User: Which surface does this minibinder cover on its target, small ribosomal subunit protein uS9 from the TACK group?

Target: MVDVIVSGKRKTAVARAIIREGVGRVVYNGYPIEAYPNEQAKQRIMEPLNIIPEKLRNQVDIFINARGGGFMGQADAARMAIGLGLVKYTGSDEIKRILTEYDRTILSGDPRRKEPKKFGGPGARRRFQKSYR

Starting binder, 86 residues: SELARLFDMLQEVMYELDSEKKLQELIDYIRSVKDLKILKIFLKGVHSSTEFVSINEDISEENKKKARDILKKLQKVVRERIAELQ

A model of the two together, with the target as the first chain:
């Protein structure tokens, strides 16, 4: 199986993800993701993986290396790399639709280059709730 | 936490493959860890890092070899420490 390699970015943070056929392992900056100590960053990184079909999730391994910026910027960069990688790996319009309906910034990033401190609008949270359970 | 320090030190070693000092500092720290659960998690991380190096086409073959040699040594040190604590 040919590995898929993609990059994501957020502010000054850059992440590179490698996606290959596997058994559902996610490795982030050396950590098995389940052992990553910052729960907020971990949940941010895992968002694209939590909303795709479980069968797909369990058929790939994902390796992410993120650098630059702060720990949440790195998590956002990794989130983008994972989303882009899943679309490229599957070649699936359905996967692209699932991710875009959840949060379009996963695949396109934030064009303003820095995250506002305010919460997302009702549409963003409402879409998250609809597309996920 | 000890786990976070282990992984931070591992990242420093992997970004400075020629630093014998940083490698030795990590080895010494591994040998000071007494928590078997932390060591087992770290061992999984070292193994996963070995796989990452193998598939990462952005790493030169020279640096892949250096990284694999370092990771193999680290695996041995961690396994020896685990054995000491059992």
């Amino acid at each position: 199986m040919v590995d898929v390699i993609v990059s994501g970015k957020r502010k000054t943070a850059v992440a590179r993800a490698i996606i290959r056929e596997g058994v559902g392992r996610v490795v982030y900056n050396g950590y098995p993701i389940e052992a990553y100590p910052n729960e907020q960053a971990k949940q941010r990184i895992m968002e694209p993986l939590n909303i795709i079909p479980e069968k797909l999730r369990n058929q790939v391994d994902i390796f992410i290396n993120a650098r630059g910026g702060g720990f949440m910027g790195q998590a956002d960069a990794a989130r983008m790399a994972i989303g882009l990688g899943l679309v490229k790996y599957t070649g699936s319009d359905e996967i692209k639709r699932i991710l875009t309906e959840y949060d379009r910034t996963i695949l396109s990033g934030d064009p303003r280059r820095k995250e506002p401190k305010k919460f997302g609008g009702p549409g963003a949270r409402r879409r998250f709730q609809k597309s996920y359970r | 936490s000890e786990l976070a320090r282990l992984f931070d030190m591992l990242q420093e070693v992997m970004y400075e493959l020629d630093s014998e000092k940083k490698l030795q500092e990590l080895i010494d720290y591994i040998r000071s860890v007494k928590d078997l659960k932390i060591l087992k998690i770290f061992l999984k991380g070292v193994h996963s890092s070995t796989e990452f190096v193998s598939i990462n086409e952005d790493i030169s073959e020279e640096n892949k070899k250096k990284a694999r040699d370092i990771l193999k040594k680290l695996q041995k040190v961690v396994r020896e420490r685990i054995a000491e604590l059992q």

Expert: It covers a face of strands and adjoining loops, where target Ile18, Val27 and Phe63 offer nonpolar surface among Arg16, Arg20, Arg25, Asn65 and Arg67. Binder helix 3 and the following loop lie across this face, while helix 1 meets target Asn29 to Pro32, Asn65 and Arg67. All structures and binding effects here are computed rather than measured, so they may be mistaken.

User: What does p.Phe7Val do to the binder?

Expert: It is expected to hurt. Phe7 in helix 1 rests against target Gly30, Tyr31 and Pro32, and with valine the binder has no reliable placement. The small branched side chain probably cannot cover the loop as the ring does.

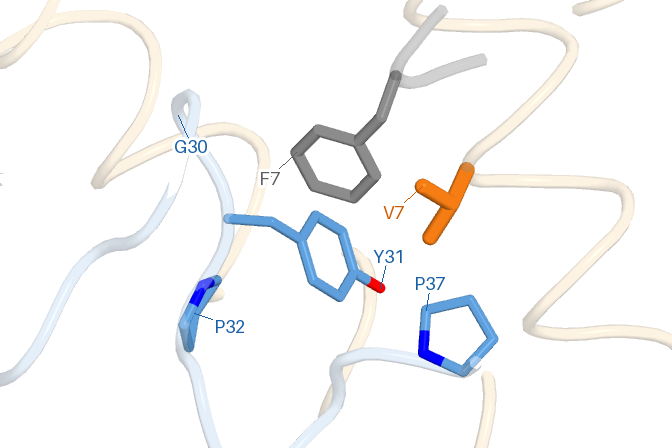
Binder swap p.Phe7Val is shown near target Gly30, Tyr31 and Pro32, with the old side chain gray, the new one orange and target residues blue. Here and below, any dashes link polar atoms that lie close in one sampled model; the text follows the consensus of the predictions, so the two can differ.

User: And p.Phe7Asn/p.Asn56Ile?

Expert: This candidate is a poorer predicted binder. It replaces both the ring on the target loop and the binder loop residue touching target Ile18. Its new contacts are uncertain, and neither swap can be blamed alone.

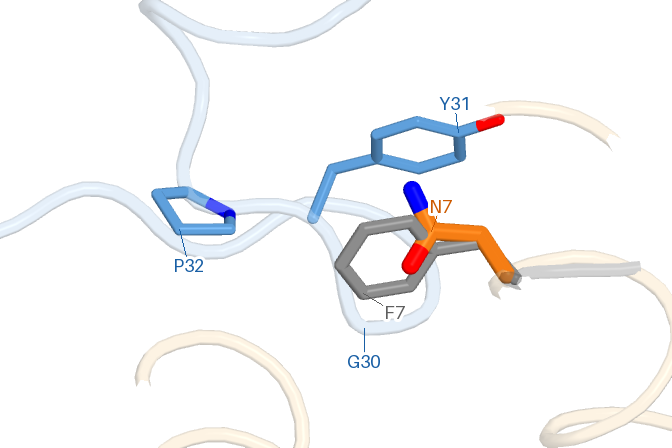
Binder swap p.Phe7Asn is laid onto the earlier pose beside target Gly30, Tyr31 and Pro32.

User: How does p.Ala4Gln/p.Tyr15Asp fare?

Expert: Predicted binding is about unchanged, so the start remains the working design. In helix 1, Ala4 grazes target Tyr31, whereas Gln4 reaches target Pro37. Binder Tyr15 hydrogen-bonds to target Asn65 and leans on Arg67, whereas Asp15 forms a salt bridge with that arginine. The new contacts may offset the lost ones.

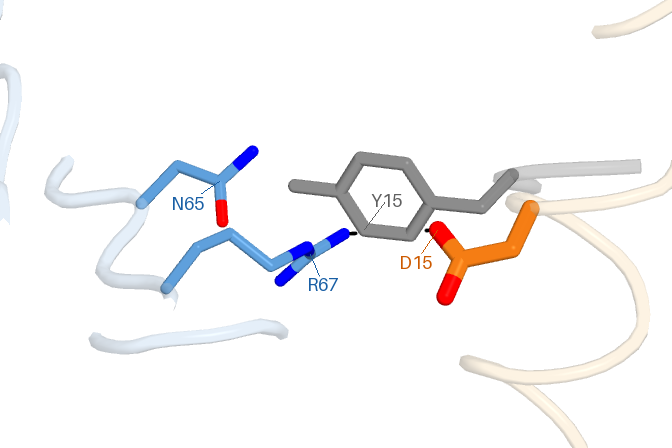
Binder swap p.Tyr15Asp appears with target Asn65 and Arg67.

User: What about p.Gln11Ile/p.Ile55Leu?

Expert: That is a predicted loss. Binder Gln11 touches target Asn29, and Ile55 in helix 3 nestles against target Ile18, Arg20 and Phe63. The candidate has no dependable pose, and either lost polarity at 11 or altered branching at 55 could be responsible.

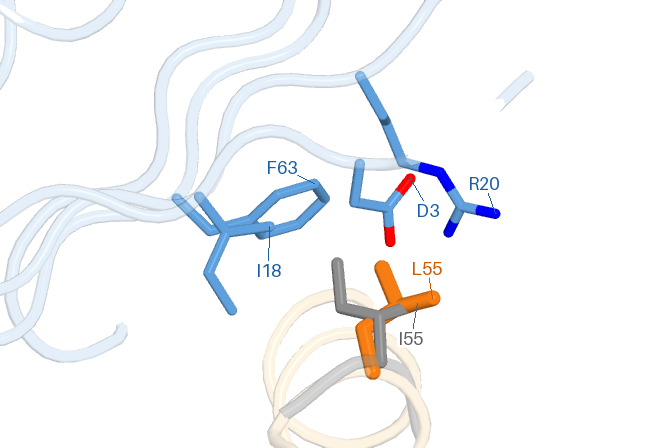
Binder swap p.Ile55Leu is overlaid on the earlier pose near target Ile18, Arg20 and Phe63.

User: What happens with p.Phe7Asp/p.Gln11Met?

Expert: The pair is expected to hurt. Both binder positions face the target loop from Asn29 to Pro32, and their new contacts cannot be assigned. A carboxylate is a plausible misfit where a ring lies, though the methionine may contribute.

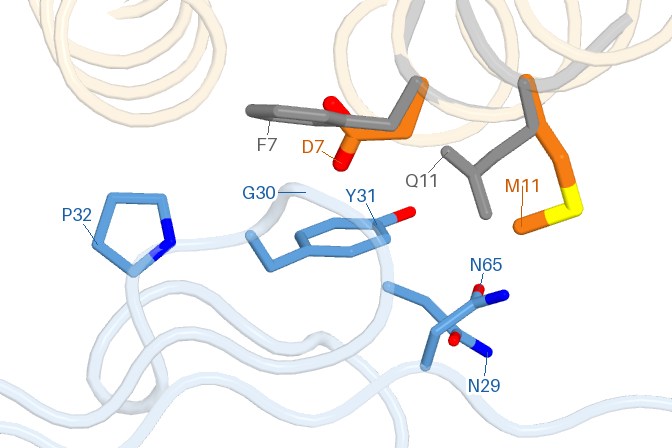
Binder swaps p.Phe7Asp/p.Gln11Met are laid onto the earlier pose by target Asn29, Gly30, Tyr31 and Pro32.

User: And p.Glu51Tyr?

Expert: It gives a poorer predicted binder. Glu51 in helix 3 pairs with target Arg25 and touches Phe63, though it lies near the target's negative Asp61. Tyrosine leaves the placement uncertain, suggesting that the salt bridge is worth more than relief from that repulsion.

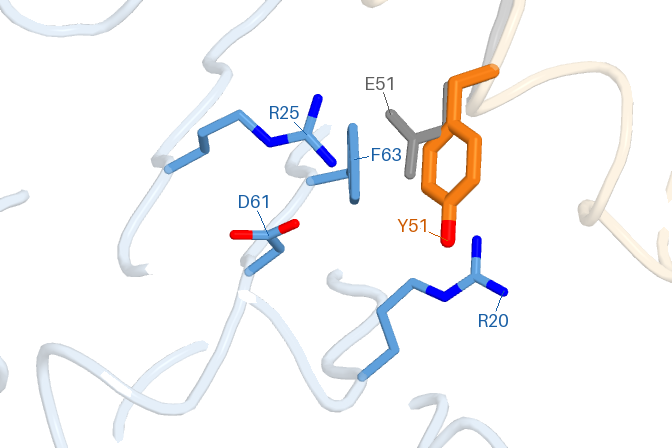
Binder swap p.Glu51Tyr is set on the earlier pose among target Arg20, Arg25, Asp61 and Phe63.

User: What does p.Ser49Thr do?

Expert: It brings a large predicted gain and becomes part of the working design. Serine and threonine at this helix 3 position both only brush target Gly30, so the contacts do not explain it. The added methyl might improve local packing and steady the helix against its neighbors, but that is conjecture.

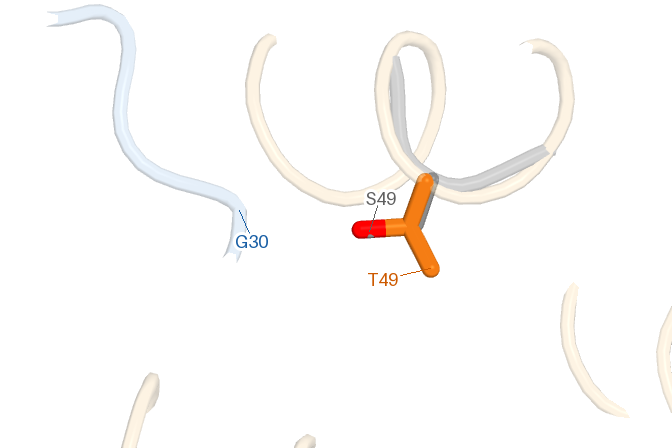
Binder swap p.Ser49Thr appears beside target Gly30, with the old binder laid onto the new pose.

User: From there, what about p.Ile41Phe/p.Asp58Glu?

Expert: This is a much poorer predicted binder. Ile41 in helix 3 touches target Ala35, and Asp58 in the binder loop pairs with target Arg16. No trustworthy pose emerges afterward. The ring could crowd its site or the longer acid could shift the salt bridge, and this pair cannot separate the two.

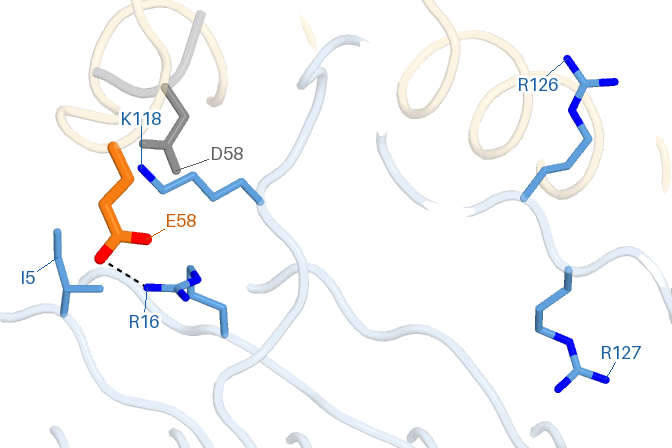
Binder swap p.Asp58Glu is shown with target residues including Ile5, Arg16 and Lys118.

User: How about p.Tyr15Lys?

Expert: It is expected to hurt badly. Lysine removes the binder tyrosine that engages target Asn65 and Arg67, and would put a positive charge near that arginine. Repulsion is a reasonable inference, although the new arrangement is unresolved.

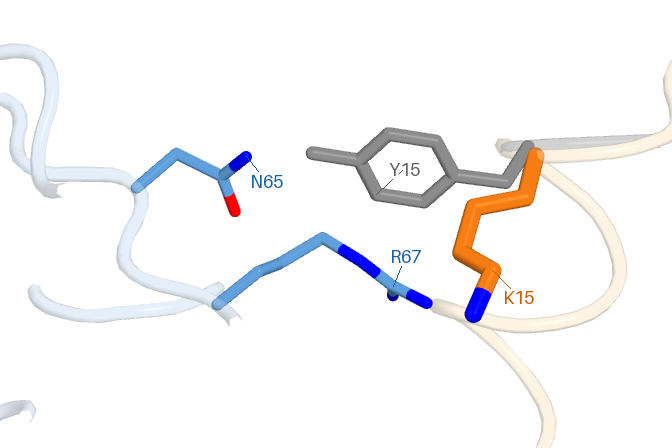
Binder swap p.Tyr15Lys is overlaid on the earlier pose beside target Asn65 and Arg67.

User: And p.Asp58Leu/p.Ile59Tyr?

Expert: The predicted loss is large. Binder Leu58 touches target Arg16 and Tyr132 but cannot keep aspartate's salt bridge to the arginine. Binder Ile59 has no steady partner, and Tyr59 only skims target Tyr132. These contacts seem poor compensation for a charge pair.

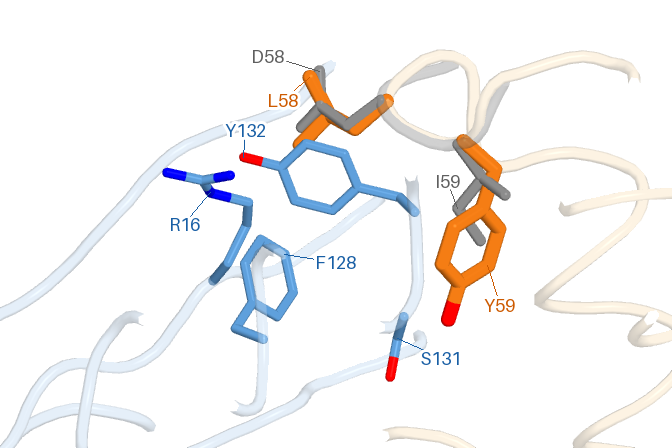
Binder swaps p.Asp58Leu/p.Ile59Tyr appear near target Arg16 and Tyr132, with the old binder laid onto the new pose.

User: What comes of p.Tyr15Gln?

Expert: A much poorer predicted binder results. Binder Gln15 loses the hydrogen bond to target Asn65 and scarcely reaches Arg67. A neutral amide apparently supplies neither the ring's broad contact nor an acid's attraction.

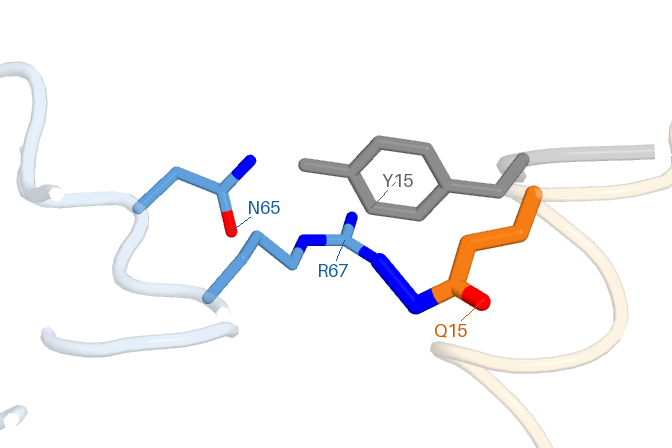
Binder swap p.Tyr15Gln is drawn with target Asn65 and Arg67.

User: What about p.Glu51Val/p.Ser60Asn?

Expert: Together they are expected to hurt greatly. In the working design, Glu51 bridges to both target Arg20 and Arg25, while binder Ser60 has no lasting target contact. The candidate cannot be placed reliably. Losing the acid is the likelier cause, though it is not isolated here.

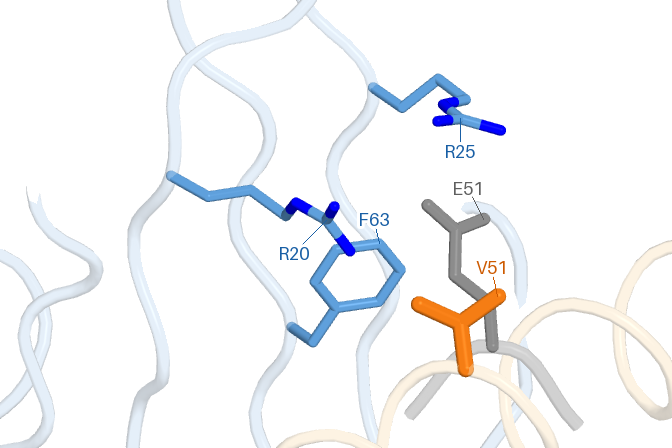
Binder swap p.Glu51Val is shown among target Arg20, Arg25 and Phe63.

User: And p.Tyr15Arg/p.Glu57Asp?

Expert: That is a large predicted loss. The pose shifts, and binder Arg15 keeps no steady contact where tyrosine meets target Asn65 and Arg67. Either acid at binder position 57 only grazes target Ile5, so suspicion falls mainly on the positive charge at 15.

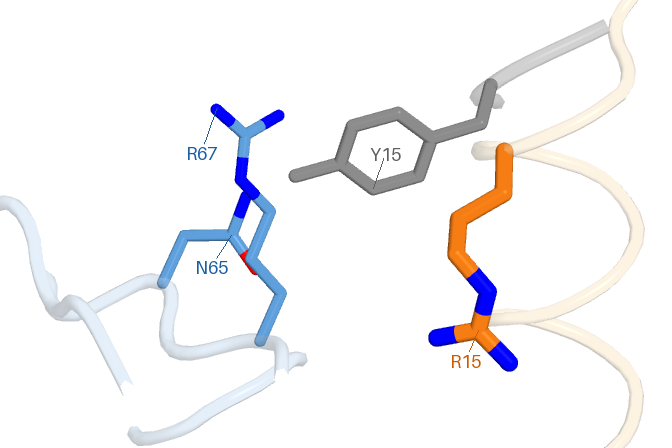
Binder swap p.Tyr15Arg appears with target Asn65 and Arg67.

User: How does p.Asn56Tyr fare?

Expert: It is expected to help, and the working design takes it up. This loop position trades contact with target Ile18 for Asn65 as the binder shifts. Binder Phe52 gains target Arg20 but loses Asn65, and binder Ile55 gains target Arg16 and Ala17. Binder Glu51 moves away from target Asp61 and Phe63. The benefit may come from this repositioning as much as from the new ring.

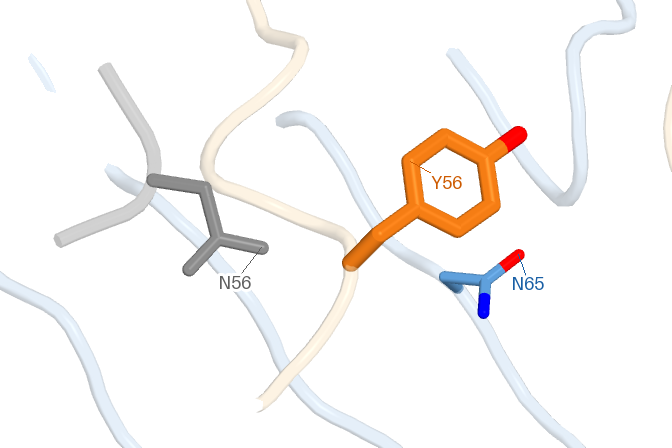
Binder swap p.Asn56Tyr is shown by target Asn65, with the old binder laid onto the new pose.

User: What happens with p.Ser48Asn/p.Phe52Tyr?

Expert: The candidate is a better predicted binder, and both helix 3 swaps carry forward. Asn48 keeps serine's contact with target Val27 and adds a hydrogen bond to the target backbone at Gly30, plausibly through its longer reach. Binder Tyr52 retains target Ile18 and Phe63, exchanging Arg20 for Asn65 and Phe119.

The pose shifts too, returning binder Glu51 toward target Asp61 and Phe63, and moving binder Ile55 from target Arg16, Ala17 and Ile64 to Arg20. The credit belongs to the pair.

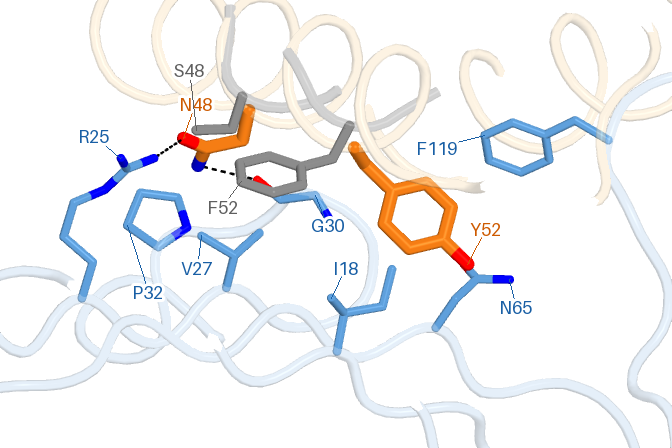
Binder swaps p.Ser48Asn/p.Phe52Tyr appear with target Ile18, Val27, Gly30, Asn65 and Phe119, with the old binder laid onto the new pose.

User: And p.Met14Lys?

Expert: It is a predicted loss. Met14 in helix 1 lies against target Phe119 and shares a backbone hydrogen bond with target Gly120. Lys14 instead bonds to target Asn65 in a shifted pose. Binder Glu51 gains a salt bridge to target Arg20, but binder Tyr56 loses a hydrogen bond to target Arg16. The new polar contacts may not repay those surrendered.

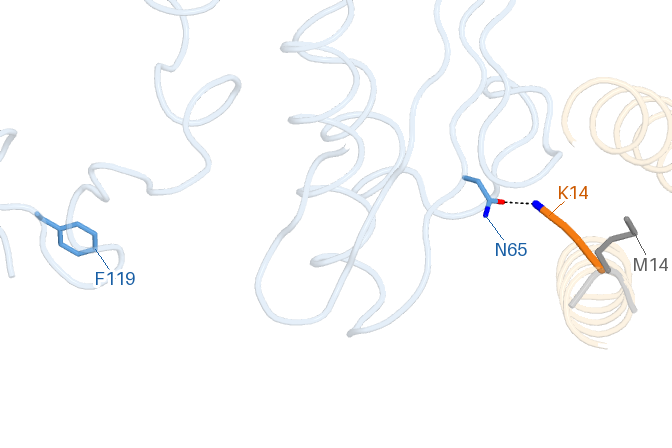
Binder swap p.Met14Lys is drawn with target Asn65 and Phe119.

User: What about p.Tyr56Asn/p.Asp58Glu?

Expert: This pair is a predicted gain and enters the working design. Binder Tyr56 touches target Arg16 and Ile18 and hydrogen-bonds to the arginine, whereas Asn56 keeps only Ile18. Binder Glu58 preserves the salt bridge to target Arg16 and touches Ile5 instead of Lys118. As the pose moves, binder Gln11 gains a hydrogen bond to the backbone of target Ala66.

Since Tyr56 is favored earlier and Glu58 appears in a losing pair, their value probably depends on the surrounding residues.

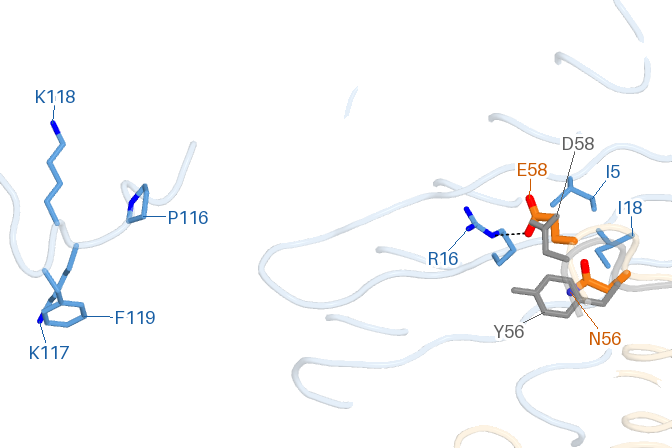
Binder swaps p.Tyr56Asn/p.Asp58Glu are shown near target Ile5, Arg16, Ile18 and Lys118.

User: How does p.Asn48Trp/p.Glu58Leu do?

Expert: It is a far poorer predicted binder. Binder Trp48 spreads over target Arg25, Val27 and Pro32 but lacks asparagine's hydrogen bonds to Arg25 and Gly30. Binder Leu58 still touches target Ile5 and Arg16, without the salt bridge. Nonpolar bulk seems not to replace these polar links, even though binder Glu51 gains a pairing with target Arg20.

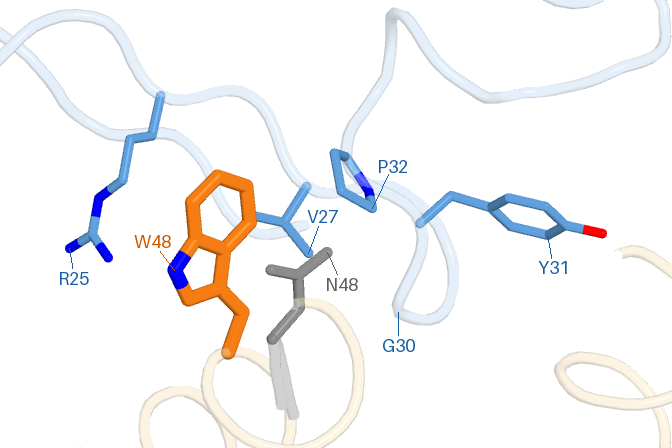
Binder swap p.Asn48Trp appears among target Arg25, Val27, Gly30 and Pro32.

User: And p.Ile55Asp?

Expert: It is expected to hurt severely. Binder Ile55 sits against target Ile18, Arg20 and Phe63, and aspartate yields no convincing pose. Despite the nearby arginine, pressing a charge against this largely nonpolar patch is probably costly.

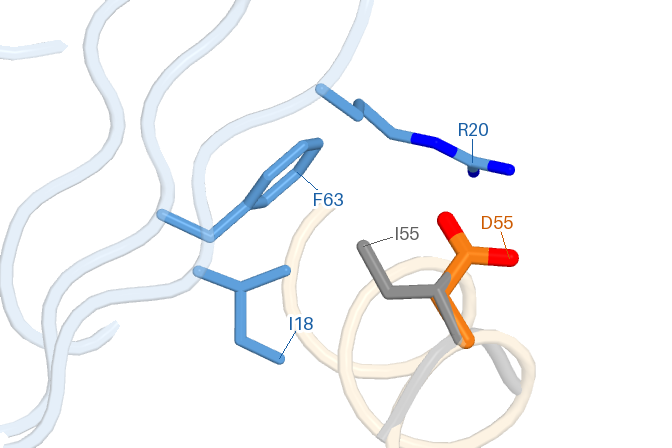
Binder swap p.Ile55Asp is laid onto the earlier pose beside target Ile18, Arg20 and Phe63.

User: Which design comes out best overall?

Expert: The working design carrying p.Ser48Asn/p.Ser49Thr/p.Phe52Tyr/p.Asp58Glu does. It is a far better predicted binder than the start, and its interface is modelled with confidence.

Its sequence: SELARLFDMLQEVMYELDSEKKLQELIDYIRSVKDLKILKIFLKGVHNTTEYVSINEEISEENKKKARDILKKLQKVVRERIAELQ

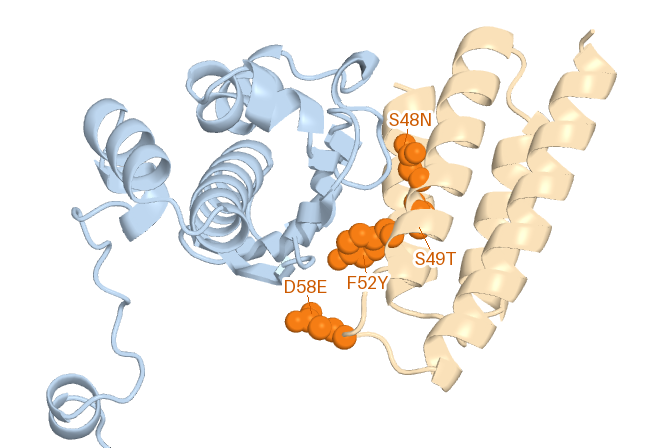
The whole final complex shows the target in pale blue and the binder in pale orange, with side chains that differ from the start as orange spheres.

User: What does this target want from a binder?

Expert: The predictions favor a nonpolar center, with binder Tyr52 and Ile55 covering target Ile18 and Phe63. Around it they favor acids at binder positions 51 and 58 for target Arg25 and Arg16, and a hydrogen-bonding asparagine at 48 for target Arg25 and Gly30, although the evidence at 48, 52 and 58 comes from paired swaps. Threonine is strongly preferred to serine at 49, for reasons the contacts leave open, while the choice at 56 seems to depend on context.

On helix 1, they favor Phe7 against target Gly30 and Tyr31, and Tyr15 against target Asn65 and Arg67, with binder Gln11 adding hydrogen bonds. Aspartate at 15 is tolerated in one pair. They disfavor losing the ring at 7, lysine at 14, a positive charge or glutamine at 15, aspartate at 55, and giving up the acids that face the target's arginines.